# Antibody Fv substitutions against bacterial S23 ribosomal protein

An arginine on a helix near the C-terminus is the most distinctive residue of this site on the bacterial S23 ribosomal protein. The starting antibody Fv surrounds it with aspartates from all three heavy-chain CDRs. Every structure and every change in binding described here is a computed prediction, not a measurement.

Target sequence: MVLVKNWTDLNAWQKAHQLVIHIYKITKTYPKDELYALISQMRRASVSVAANITEGFHRETKKDRLHFYTMALTSLEEVKYYLILSKDLEYLDIKKAREIYSLTNEVGKLLRRWIQSQK

Starting design: VH: QVQLVQSGAEVKKPGASVKVSCKASGYTFTDYDMHWVRQAPGQGLEWMGYIDPGDGDTKYAQNFQDRVTMTRDTSISTAYMELSRLRSDDTAVYYCARLLNDYTPATYFAYWGQGTTVTVSS VL: DIVMSQSPSSLSASVGDRVTITCKSSQSIKNSLNKTNYLAWYQQKPGKSPKLLIYWGSILQSGVPDRFSGSGSGTDFTLTISSLQPEDFATYYCQQSNSGVTFGQGTKLEIK

Numbering is sequential along each chain and follows no antibody scheme. The arginine is target R113, and it shares its helix with K109, W114 and S117. The rest of the site lies near the target's N-terminus, where V2 and V4 sit in a loop, followed by the helical residues T8, D9, N11, W13, Q14 and H17. Each mutant is made from the best design so far, called the reference, and compared with it. The first reference is the starting design.

Mutant 1. Owing to light-chain T36K, the predicted complex strengthens greatly. The threonine in CDR-L1 only grazes target D9, whereas the longer, positively charged lysine forms a salt bridge with it. Elsewhere, heavy-chain Y103 gains a hydrogen bond to the backbone of target V2. The new charge pair is the likeliest source of the improvement, though that hydrogen bond may help. The substitution is carried forward into the reference.

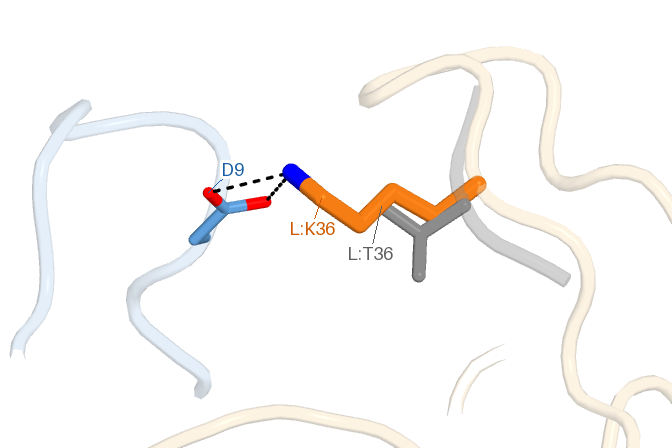
Light-chain T36K beside target D9, with the old side chain in gray, the new one in orange and the target residue in blue. Only one of the repeated predictions is pictured each time, with dashes for its possible hydrogen bonds; only those that persist from model to model count as bonds in the text.

Mutant 2. The verdict on heavy-chain D52N is improved predicted binding. The CDR-H2 aspartate forms salt bridges with target K109 and R113, and the neutral asparagine replaces them with a hydrogen bond to R113. Heavy-chain D33 and D102 already supply negative charge to this basic patch, so a further carboxylate may cost more in repulsion and desolvation than it returns. Heavy-chain N52 joins light-chain K36 in the reference.

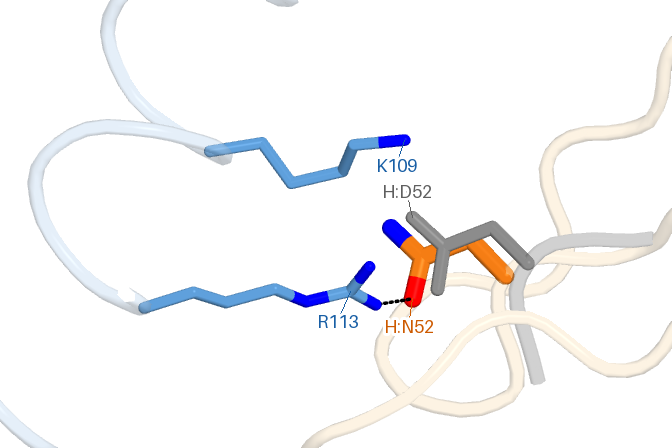
Heavy-chain D52N with target K109 and R113.

Mutant 3. For heavy-chain T104K, predicted target affinity is similar to that of the reference. This CDR-H3 threonine brushes target V2, V4, D9 and N11, and the lysine is just as loosely placed against L3, V4, D9 and N11. Among other heavy-chain residues, Y50 gains a hydrogen bond to target E106, D102 shifts its packing from target R113 to L110, and Y103 stops packing against target V4. These changes appear to balance, and the reference stays as it is.

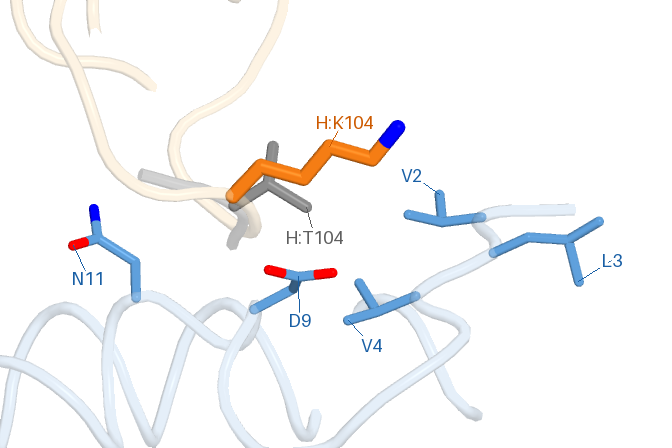
Heavy-chain T104K among target V2, L3, V4, D9 and N11.

Mutant 4. Owing to heavy-chain P105T, the modelled complex weakens. The CDR-H3 proline rests against target D9, N11 and Q14. Threonine stays against N11 and Q14 but meets D9 through a hydrogen bond between backbones. Target K109 exchanges its salt bridge with heavy-chain D33 for one with heavy-chain D55, and light-chain K36 gains packing against target D9. The proline ring may hold the loop in a shape that suits the site, so the reference keeps it.

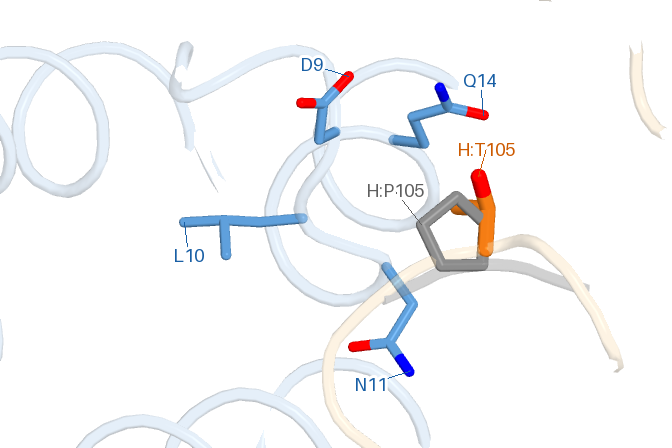
Heavy-chain P105T with target D9, L10, N11 and Q14.

Mutant 5. The verdict on heavy-chain L100Y is reduced predicted binding. Leucine in CDR-H3 makes a hydrophobic contact with target V2, while the bulkier tyrosine lies against target M1 instead. Light-chain N31 also loses its hydrogen bond to target Q14. A compact aliphatic side chain probably fits the valine better than a large ring does, and the substitution is dropped.

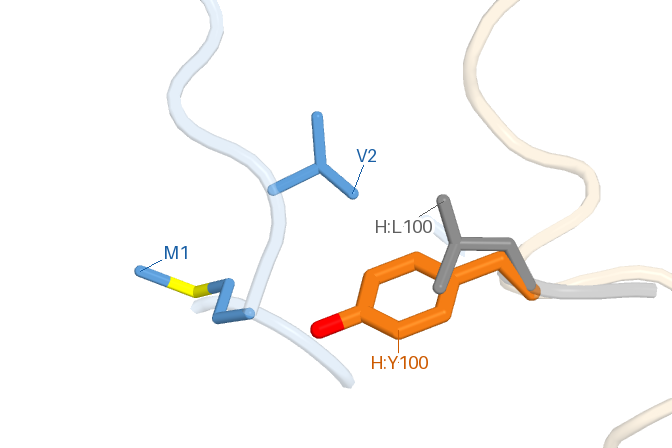
Heavy-chain L100Y beside target M1 and V2.

Mutant 6. With light-chain K36I, computed affinity is lower than that of the reference. Isoleucine cannot keep the lysine's salt bridge and only skims target D9. Heavy-chain Y103 also loses its packing against target V4, as does heavy-chain P105 against target N11 and Q14. Threonine and isoleucine are both short and uncharged, and both trail lysine, which suggests that this position needs reach and positive charge. Lysine stays.

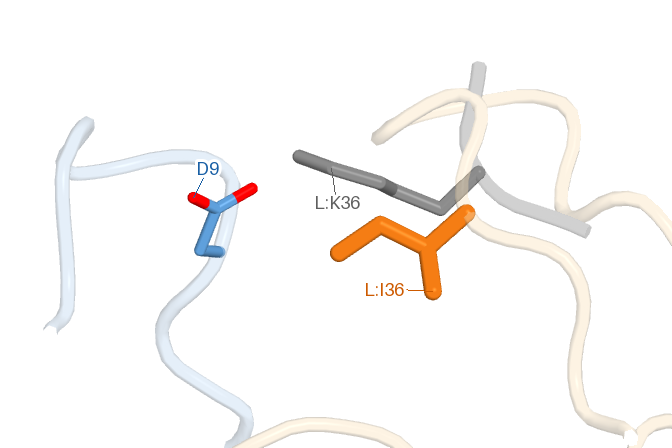
Light-chain K36I beside target D9.

Mutant 7. Owing to light-chain W56R, the complex is predicted to weaken. In the reference, this CDR-L2 tryptophan makes only glancing contact with target D9, and arginine finds no lasting partner on the target. Heavy-chain P105 no longer packs against target D9, and light-chain Y38 loses its hydrogen bond to target Q14. The broad indole ring may matter indirectly, by bracing the neighbouring loops. The reference keeps tryptophan.

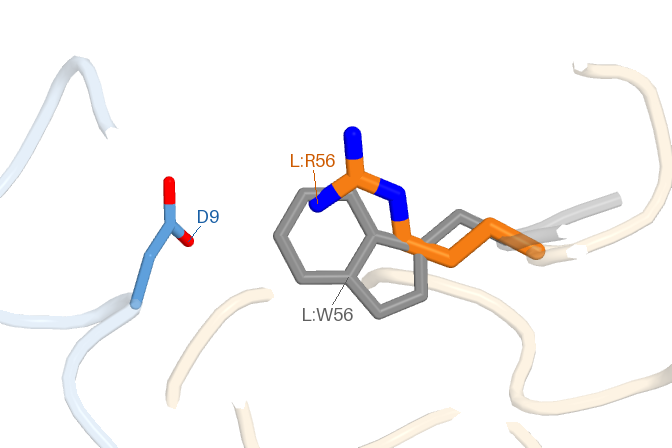
Light-chain W56R with target D9.

Mutant 8. The computed verdict on heavy-chain P105R is reduced binding. Arginine retains the packing against target N11 and Q14 and adds a backbone hydrogen bond to N11. However, it gives up the proline's packing against target D9 and brings a positive charge close to target K15. Repulsion may contribute, but neutral threonine also fares worse here, so loss of the ring is the simpler shared explanation. Proline stays.

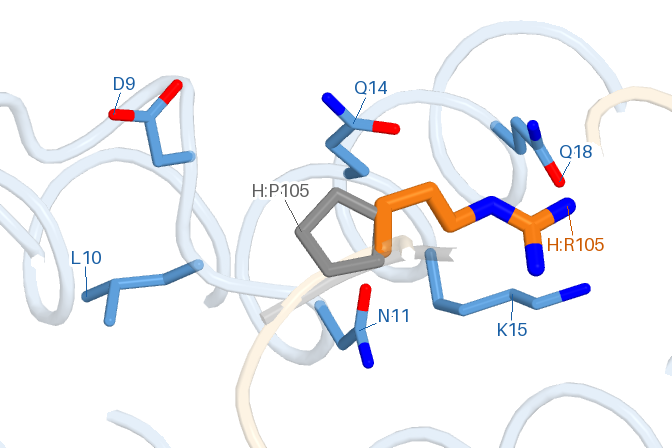
Heavy-chain P105R among target D9, N11, Q14, K15 and Q18.

Mutant 9. For light-chain N34R, predicted affinity is far lower than that of the reference. The CDR-L1 asparagine sits against target T8 and hydrogen bonds to target D9. The arginine mutant cannot be placed on the target reliably, so its contacts are unknown. A long side chain may simply not fit where the small amide does, despite the nearby acid. The substitution is not kept.

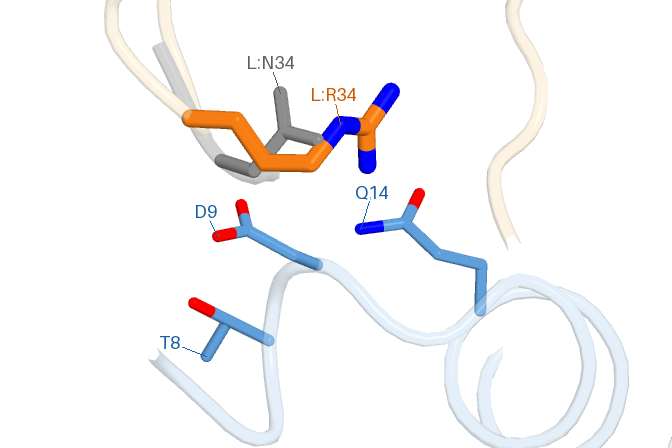
Light-chain N34R with target T8, D9 and Q14.

Mutant 10. With heavy-chain Y50W, the modelled complex holds about as well as before. The CDR-H2 tyrosine lightly touches target K109, and tryptophan lightly touches both E106 and K109. Heavy-chain D33 gains packing against target K109, with no evident benefit. Either aromatic ring seems acceptable at this edge of the interface, and the reference is unchanged.

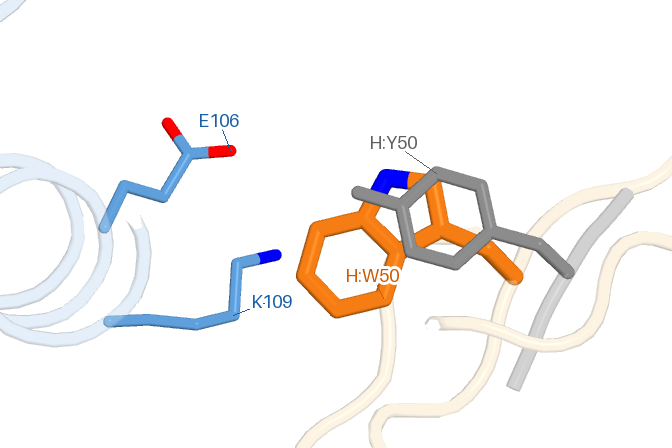
Heavy-chain Y50W beside target E106 and K109.

Mutant 11. The verdict on heavy-chain Y50R is reduced predicted binding. Arginine replaces the tyrosine's slight contact with target K109 by a salt bridge with target E106, so the contacts alone do not explain the decline. Since tryptophan is tolerated, an aromatic ring may support the antibody's own structure here, or positive charge may be unwelcome near the target's basic patch. Tyrosine stays.

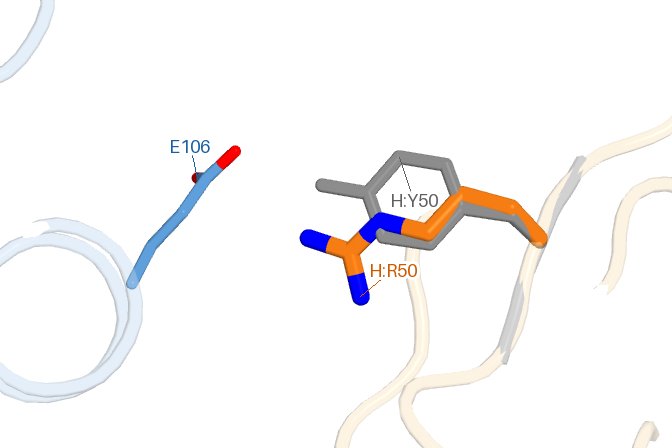
Heavy-chain Y50R with target E106, the old binder laid onto the new pose.

Mutant 12. With heavy-chain Y103M, expected affinity falls far below that of the reference. The CDR-H3 tyrosine links both parts of the site, lying against target V4, W114 and S117 and hydrogen bonding to the backbone of target V2. Methionine packs against target V2, R113, W114 and S117 and keeps the backbone pairing with N11, but lacks the V4 packing and the V2 hydrogen bond. Nearby, heavy-chain D102 and P105 lose packing against target R113 and D9 respectively, and target K109 switches its salt bridge from heavy-chain D33 to D57. New contacts, such as a hydrogen bond from heavy-chain N101 to the backbone of target L3, do not compensate. The rigid ring and its hydroxyl probably anchor the loop as a flexible side chain cannot, and tyrosine is retained.

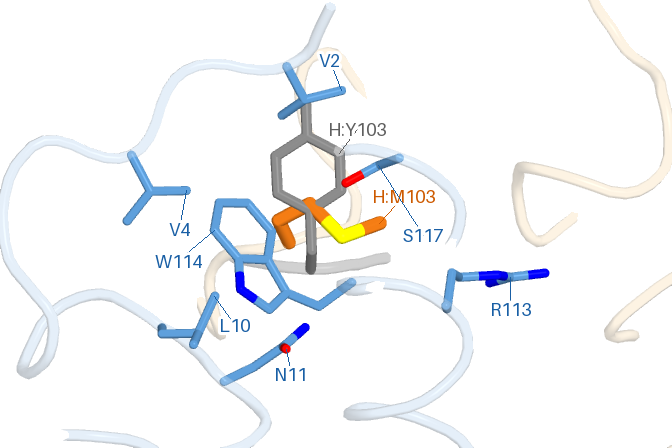
Heavy-chain Y103M among target V2, V4, N11, R113, W114 and S117.

Mutant 13. Owing to heavy-chain N101L, the predicted complex weakens sharply. The asparagine only grazes target V2, and leucine has no persistent contact with the target, a difference too small to explain the loss. The amide may help to shape CDR-H3, whose adjacent residues engage the target directly. The substitution is dropped.

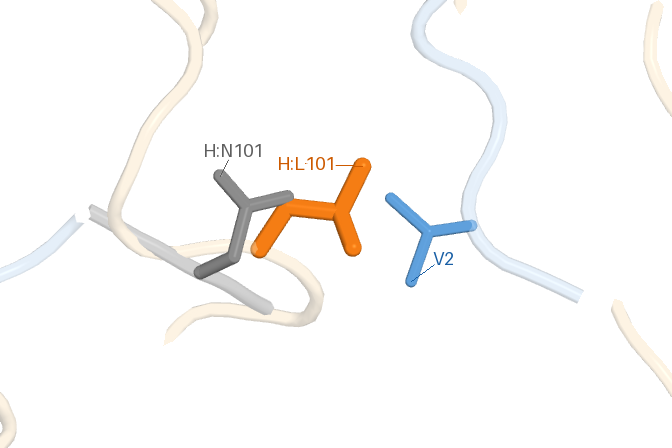
Heavy-chain N101L beside target V2.

Mutant 14. The verdict on heavy-chain D31Q is essentially unchanged predicted binding. This CDR-H1 position hydrogen bonds to target R113 through its backbone, whether it carries aspartate or glutamine. That probably explains why the change of side chain matters so little. The reference keeps aspartate.

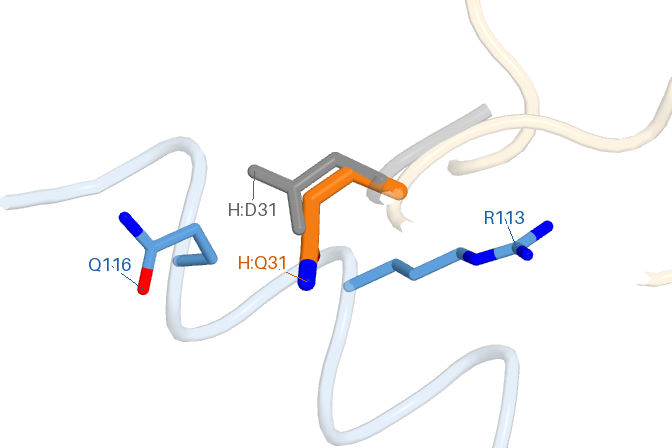
Heavy-chain D31Q with target R113 and Q116.

The best design overall is mutant 2, which carries light-chain T36K + heavy-chain D52N. It is predicted to bind far better than the starting design, and its interface is modelled with moderate confidence.

Final design: VH: QVQLVQSGAEVKKPGASVKVSCKASGYTFTDYDMHWVRQAPGQGLEWMGYINPGDGDTKYAQNFQDRVTMTRDTSISTAYMELSRLRSDDTAVYYCARLLNDYTPATYFAYWGQGTTVTVSS VL: DIVMSQSPSSLSASVGDRVTITCKSSQSIKNSLNKKNYLAWYQQKPGKSPKLLIYWGSILQSGVPDRFSGSGSGTDFTLTISSLQPEDFATYYCQQSNSGVTFGQGTKLEIK

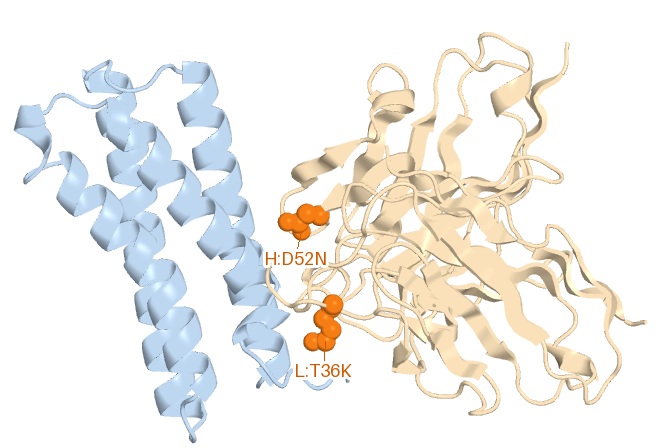
The whole final complex, with the target in pale blue, the binder in pale orange and the side chains of light-chain T36K + heavy-chain D52N as orange spheres.

Around target D9, the predictions favor a long, positive side chain at light-chain 36 and a small amide at light-chain 34. At target K109 and R113, they favor a neutral hydrogen-bonding residue at heavy-chain 52, alongside the salt bridges of heavy-chain D33 and D102. Those aspartates are untested by substitution, as is light-chain L33, which lies against target W13, Q14 and H17.

Heavy-chain CDR-H3 carries much of the modelled interface. The favored residues there are Y103 spanning target V2, V4 and W114, an aliphatic L100 against target V2, and P105 against target D9, N11 and Q14. Heavy-chain N101 and light-chain W56 are worth keeping despite their slight contact with the target. There is more freedom at heavy-chain 31, 50 and 104, which accept glutamine, tryptophan and lysine respectively. The predictions disfavor arginine at light-chain 34 and 56 and at heavy-chain 50 and 105, even where it gains a salt bridge, so a nearby acid on the target is not reason enough to add positive charge.